Q: Which surface of the target does this minibinder cover?

A: The target is a bacterial nicotinamidase/pyrazinamidase. The 74-residue binder lays its third and fourth helices over a patch made mostly of loops, where valine, leucine and proline side chains lie among acidic ones. The structures and binding effects here are a prediction model's plausible guesses, not measurements.

Q: The target sequence is: MTTALILIDIQNDYFPGGALPVEGSEAATQEAARLLDRWRARHLPVIHVQHLSVRPGAPFLIPGTTGADIHVDVVPLPDEIVVTKNFPNSFRDTPLLERLRAVDADSLVIAGMMTHMCIDSTVRAAFDLGFRCVLAQDACATRNLRLDGADVPAAQVHTAFVAALNGLFAEARLTAAILADA

The starting binder is: DIAEELYERLMEAWDDEEALEELAEELAERFGDEGFVRFLRIFLRSQAGGRNSRRKRRFAKLFYQYLERVAAAQ

Modelled complex:
């Protein structure tokens, strides 16, 4: 049994100049790249997840656009697995579970965007499927949220969602701590 | 055809966008799969309008490592 690295939706539209820039996307991606380098060096399984917005009129992550490309700092090697998805939960209507079973993975390290959306949905689904999850908390980023005129800054959104996941669903760790154990 | 030859061609084309595009087209045709097309497309689109020597060096290193694996499998 092994630990797979799952990189979720690290795509150009979330970076400066993209259609939906995410605060901290660059710093989070630097940490994700460090995890990726380590997993490659150890020949451990890596799966890239790419979100594609297929609704007519979708404003970002549109198939075929540069905005939907996976960011170059975590570019998939030609022989690395890329799973495309159309919902926040990376397991929904995708071969992700089959791919994880094929590499005999029982635990996951999860990084990417956005903390409150695809990361949250995927970690909870992975827990329900029986995976042990480590969330690389500084390799995830998210945006401001707003409800009924109340604005929640991105840093507070990130902290709240990581705190909600930490314990039962995942162990939240800094990338440096994950690398020290790997 | 060895990984070292293709790596040297990449290094020779390093600062020449036209040469890089030509090399990318050759490799996409030679290996002809979705993974190579995606890998090369991401790099080329990342070079549009700008330059980052650190990213270029990282990409070249990844390219060389991949070519070594392909050469060893043949």
């Amino acid at each position: 049994m092994t630990t797979a690295l799952i990189l979720i939706d690290i795509q150009n539209d979330y970076f400066p100049g993209g259609a939906l820039p995410v605060e901290g996307s660059e710093a989070a991606t630097q940490e994700a790249a460090r995890l990726l380098d380590r997993w490659r060096a150890r020949h451990l399984p890596v799966i890239h997840v790419q979100h594609l917005s297929v609704r007519p009129g979708a404003p970002f992550l549109i198939p075929g656009t540069t905005g939907a490309d996976i960011h170059v700092d975590v570019v998939p090697l030609p022989d690395e697995i890329v799973v495309t998805k159309n919902f926040p939960n990376s397991f929904r209507d995708t071969p992700l579970l089959e791919r994880l079973r094929a590499v005999d993975a029982d635990s996951l390290v999860i990084a990417g965007m956005m903390t409150h959306m695809c990361i949250d949905s995927t970690v909870r689904a992975a827990f329900d499927l029986g995976f042990r999850c480590v969330l690389a908390q500084d390799a995830c980023a998210t945006r401001n949220l707003r409800l009924d005129g109340a604005d929640v800054p991105a840093a507070q959104v990130h902290t709240a969602f990581v705190a909600a996941l930490n314990g039962l669903f995942a162990e939240a760790r800094l990338t440096a701590a994950i690398l020290a154990d790997a | 055809d060895i990984a070292e030859e293709l790596y040297e061609r990449l290094m020779e084309a390093w600062d020449d966008e036209e040469a890089l595009e030509e090399l990318a087209e050759e490799l996409a045709e030679r290996f002809g799969d979705e993974g190579f097309v995606r890998f090369l497309r991401i790099f080329l689109r990342s070079q549009a309008g700008g330059r980052n020597s650190r990213r270029k060096r990282r990409f070249a290193k990844l390219f060389y490592q991949y070519l070594e694996r392909v050469a060893a499998a043949q």

What happens with lysine in place of the binder's Arg38?

A: This design is predicted to bind far more weakly. Arg38, on helix 3, rests against the target's Val82, and with lysine no reliable binding arrangement emerges. The charge is unchanged, so arginine's reach or its flat guanidinium group may be what matters.

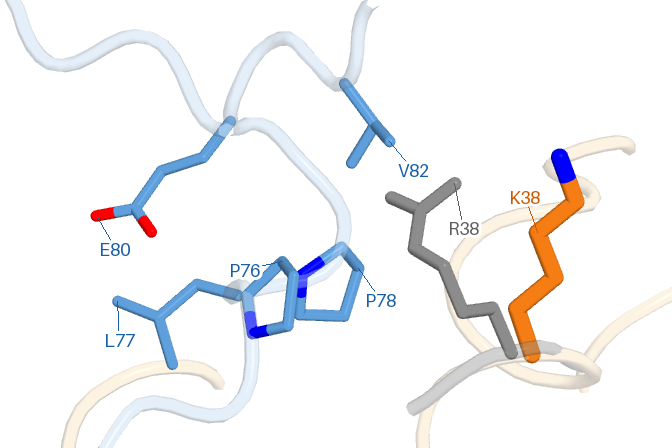
Lysine (orange) in place of Arg38 (gray), with target residues, including Glu80 and Val82, in blue. The close-ups each come from a single predicted structure, whose polar contacts are dashed; the text goes by what most predictions agree on, which may be fewer bonds.

Q: And proline in place of Arg45?

A: That replacement is computed to be unfavorable. Arg45, on helix 3, forms a salt bridge with the target's Asp69, touches Thr66 and hydrogen-bonds to the Gly64 backbone. With proline the binder's placement is uncertain. Proline lacks a backbone amide hydrogen and may disturb the helix.

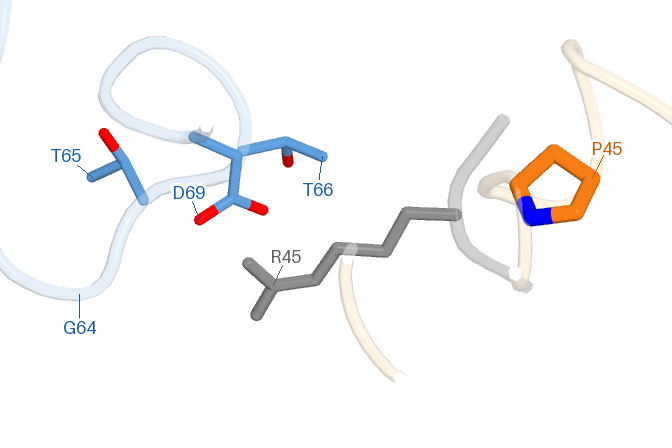
Proline in place of Arg45, near the target's Gly64, Thr66 and Asp69.

Q: What about tryptophan in place of Phe36?

A: The design is predicted to bind more tightly and becomes the parent sequence, the basis for further replacements and comparisons. Both rings, on helix 3, lie against the target's Pro78. Aromatic faces stack well on proline, and the broader indole may cover it better.

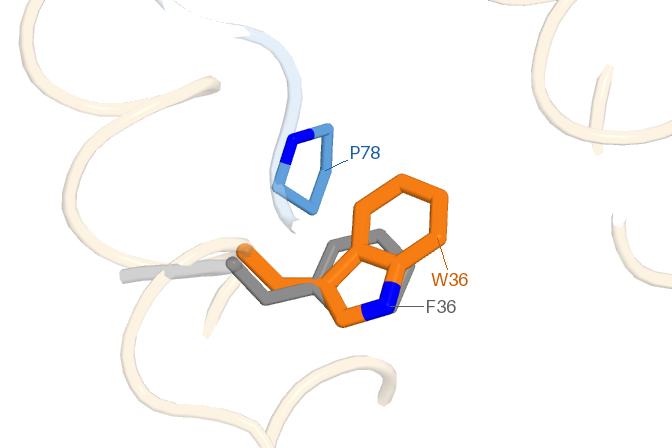
Tryptophan in place of Phe36, beside the target's Pro78.

Q: How does leucine in place of Phe39 fare?

A: It is computed to be strongly unfavorable. Phe39, on helix 3, sits against the target's Val75, Leu77 and Pro78, while the leucine design has no dependable fit. Being hydrophobic is apparently not enough here.

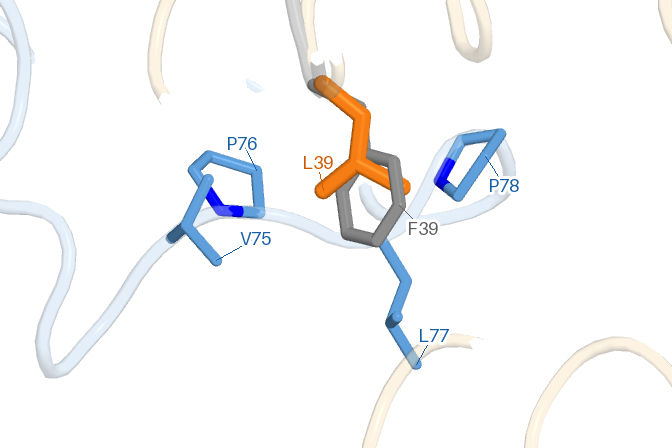
Leucine in place of Phe39, with the target's Val75, Leu77 and Pro78.

Q: Suppose a design has proline in place of Phe39, phenylalanine in place of Arg45 and tyrosine in place of Phe59?

A: It is predicted to bind much more weakly, and its docking is uncertain. The changes remove the Phe39 ring and the Arg45 charge, and add a hydroxyl where Phe59, on helix 4, meets the target's Val75. Proline within helix 3 is a plausible cause, but the effects cannot be separated.

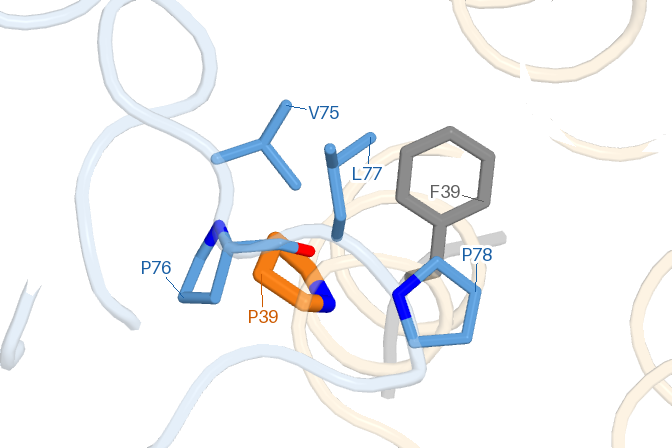
Proline in place of Phe39, overlaid on the parent sequence's pose near the target's Val75, Leu77 and Pro78.

Q: What does valine in place of Arg45 do?

A: It is computed to be about neutral, so the parent sequence keeps arginine. Valine still touches the target's Thr66 but cannot pair with Asp69, which also loses contact with the binder's Ile42. The binder's Arg41 takes over the salt bridge, perhaps offsetting the loss.

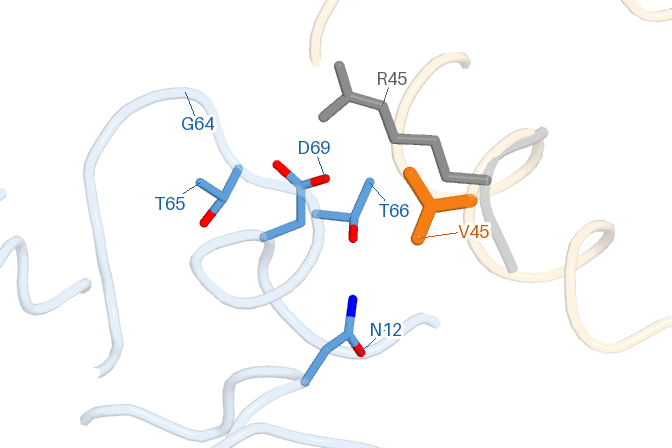
Valine in place of Arg45, near the target's Thr66 and Asp69.

Q: And alanine in place of Ser46?

A: With alanine, the binder is predicted to bind more weakly. Both residues touch the target's Val72 from helix 3, so the contacts do not explain why losing the hydroxyl matters.

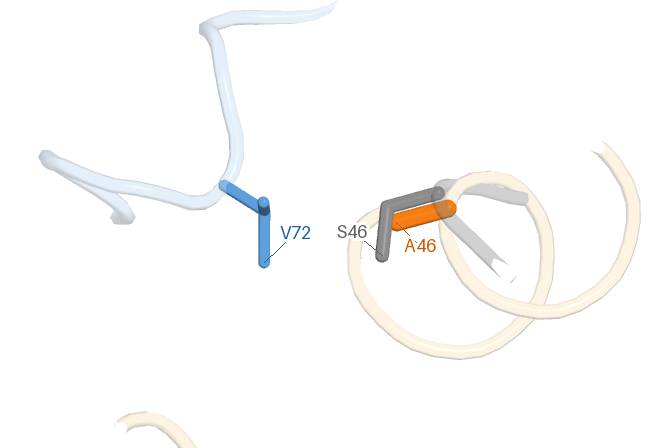
Alanine in place of Ser46, beside the target's Val72.

Q: What about glutamate in place of Asp33, lysine in place of Arg38 and valine in place of Arg55?

A: Together they are computed to be very unfavorable, leaving no well-defined complex. In the parent sequence, the loop residue Asp33 touches the target's Pro78, while Arg38 meets Val82 and hydrogen-bonds to the Leu77 backbone. The binder's Arg55, on helix 4, touches Val72 and pairs with Asp73. Lysine at position 38 is very costly alone and could account for the result.

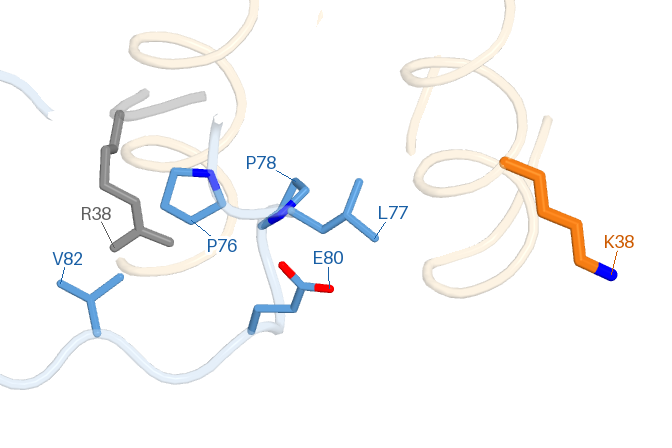
Lysine in place of Arg38, overlaid on the parent sequence's pose near the target's Leu77, Glu80 and Val82.

Q: How does tryptophan in place of Phe39 compare?

A: This design is predicted to bind far more weakly, with no clear placement on the target. The indole may be too bulky for the space phenylalanine fills beside the target's Val75, Leu77 and Pro78. Taken with leucine, this suggests a site selective for shape.

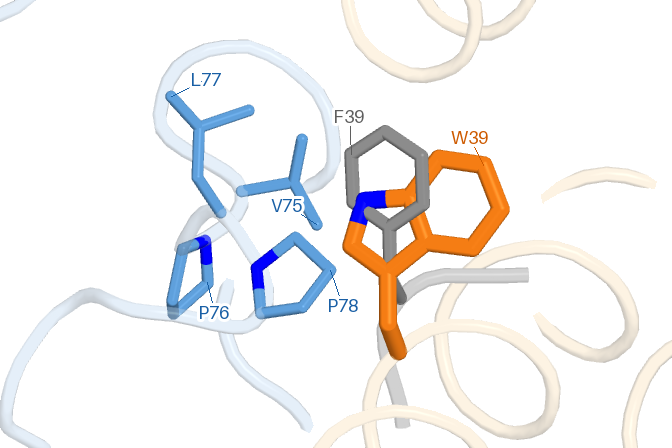
Tryptophan in place of Phe39, with the target's Val75, Leu77 and Pro78.

Q: And valine in place of Trp36?

A: The replacement is computed to be highly unfavorable. The ring against the target's Pro78 is gone, and the binder finds no convincing position. Valine is short and branches next to the backbone, so it may both reach poorly and suit the helix less well.

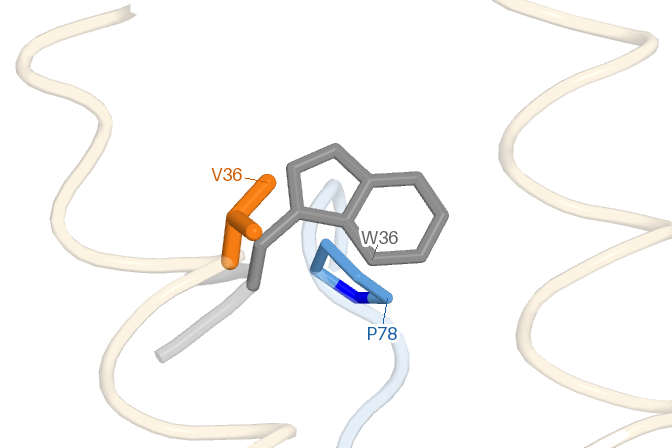
Valine in place of Trp36, beside the target's Pro78.

Q: What follows from glutamate in place of Leu62?

A: The binder is predicted to bind much more weakly. Leu62, on helix 4, nestles against the target's Leu77. Glutamate gives that up for a salt bridge with the target's Arg40 and comes close to the negatively charged Asp37. Repulsion and lost hydrophobic contact seem to outweigh the new ion pair.

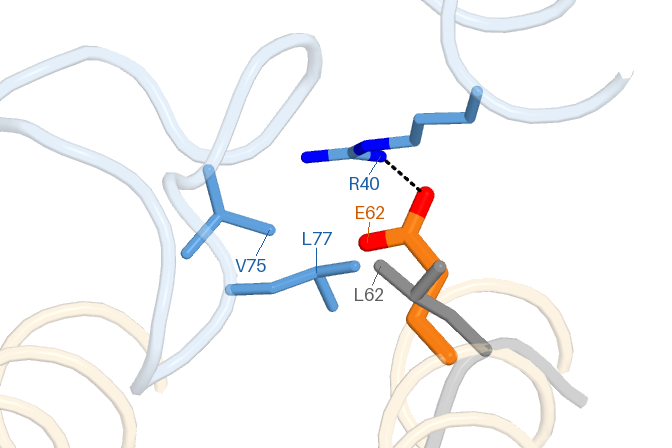
Glutamate in place of Leu62, with the target's Arg40, Val75 and Leu77.

Q: What about glutamate in place of Trp36, tyrosine in place of Arg45 and glutamate in place of Arg55?

A: This combination is computed to be unfavorable. Glu36 still reaches the target's Pro78, and Tyr45 still touches Thr66, with the binder's Arg41 taking over the bridge to Asp69. Glu55 turns an attraction to the target's Asp73 into a likely repulsion, and the binder's Tyr66 loses contact with Leu77. No single replacement can be blamed.

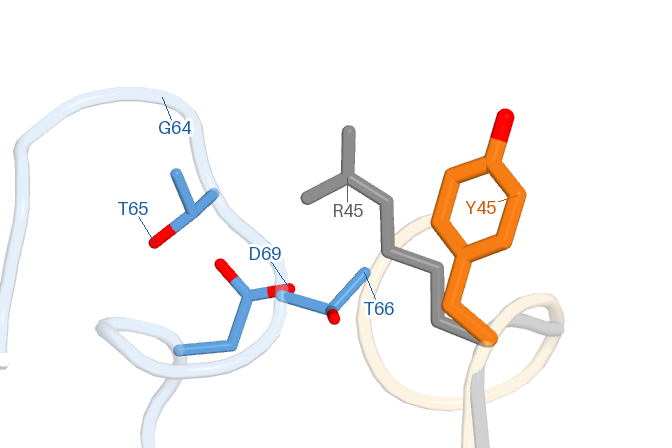
Tyrosine in place of Arg45, near the target's Thr66 and Asp69.

Q: And methionine in place of Phe39?

A: It is computed to be favorable, so Met39 joins Trp36 in the parent sequence. Methionine keeps the contacts with the target's Val75 and Pro78 but loses Leu77, so contacts alone do not explain the gain. Its flexible, unbranched chain may adapt where leucine and tryptophan cannot.

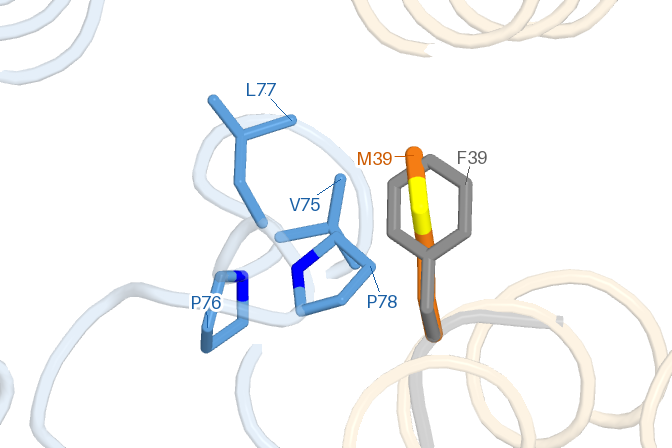
Methionine in place of Phe39, with the target's Val75, Leu77 and Pro78.

Q: What happens with phenylalanine in place of Met39, glutamate in place of Gly50 and arginine in place of Ala73?

A: The design is predicted to bind more tightly, and all three enter the parent sequence. Phe39 regains the target's Leu77. Glu50, in a loop, makes no lasting contact, and Arg73, on helix 4, only grazes the target's Asp79.

Elsewhere, the binder's Asp33 gains contact with Asp79, its Gly35 forms a backbone-to-backbone hydrogen bond with Pro78, and its Arg58 meets Val72. Meanwhile, its Arg38 loses the hydrogen bond to Leu77, Arg45 leaves Thr66, and Arg55 no longer pairs with Asp73. The gain may come from this rearrangement, but it cannot be assigned to one replacement.

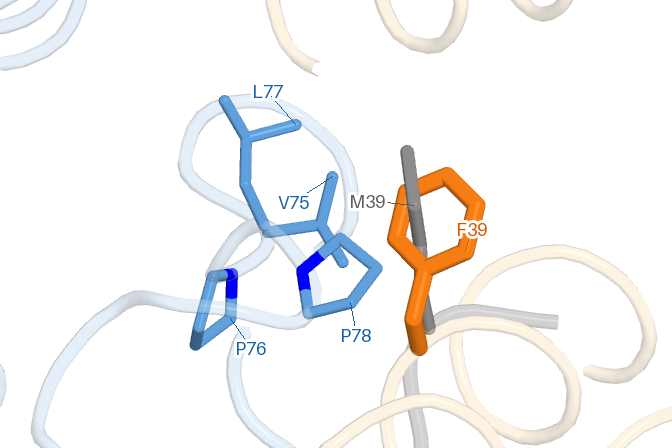
Phenylalanine in place of Met39, with the target's Val75, Leu77 and Pro78.

Q: How does leucine in place of Tyr66 fare?

A: It is computed to be strongly unfavorable. Tyr66, on helix 4, spans the target's Leu77, Pro78 and Asp79. Leucine reaches only Pro78, and the binder's Ile42 also loses contact with Asp69. A broad ring with a polar tip probably suits this boundary between hydrophobic and acidic surface.

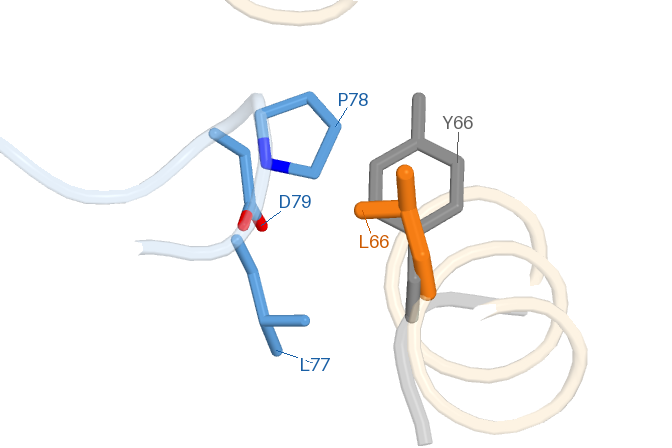
Leucine in place of Tyr66, with the target's Leu77, Pro78 and Asp79.

Q: Which design is best overall?

A: The one with tryptophan in place of Phe36, glutamate in place of Gly50 and arginine in place of Ala73. It is predicted to bind far more tightly than the starting binder, and its interface is modelled with confidence.

Its sequence is: DIAEELYERLMEAWDDEEALEELAEELAERFGDEGWVRFLRIFLRSQAGERNSRRKRRFAKLFYQYLERVAARQ

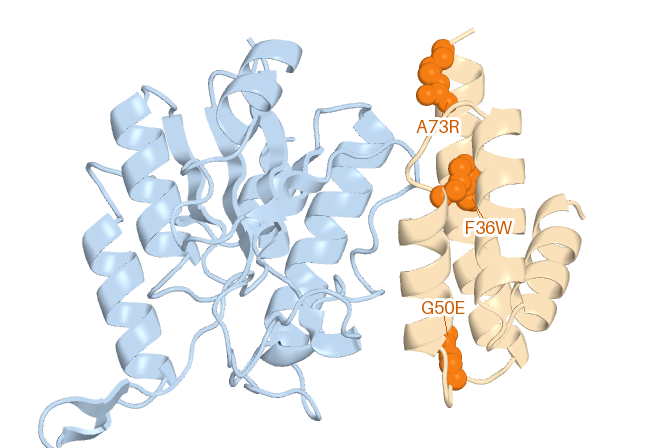
The whole final complex, with the target pale blue, the binder pale orange and the side chains that differ from the start as orange spheres.

Q: What does this target want from a binder?

A: The predictions favor well-shaped hydrophobic cover for the target's Val75, Leu77 and Pro78. On the binder, that means tryptophan at 36, phenylalanine or methionine at 39, leucine at 62 and tyrosine at 66. They also favor arginine over lysine at 38 and serine over alanine at 46, which joins Ile42 against the target's Val72. The binder's Arg45, Arg58, Lys61 and Arg69 pair with the surrounding acidic residues, although position 45 tolerates valine.

The predictions argue against proline in helix 3, valine at 36, leucine or tryptophan at 39, and leucine at 66. They also disfavor trading the hydrophobic contact at 62 for glutamate, even though it gains a salt bridge.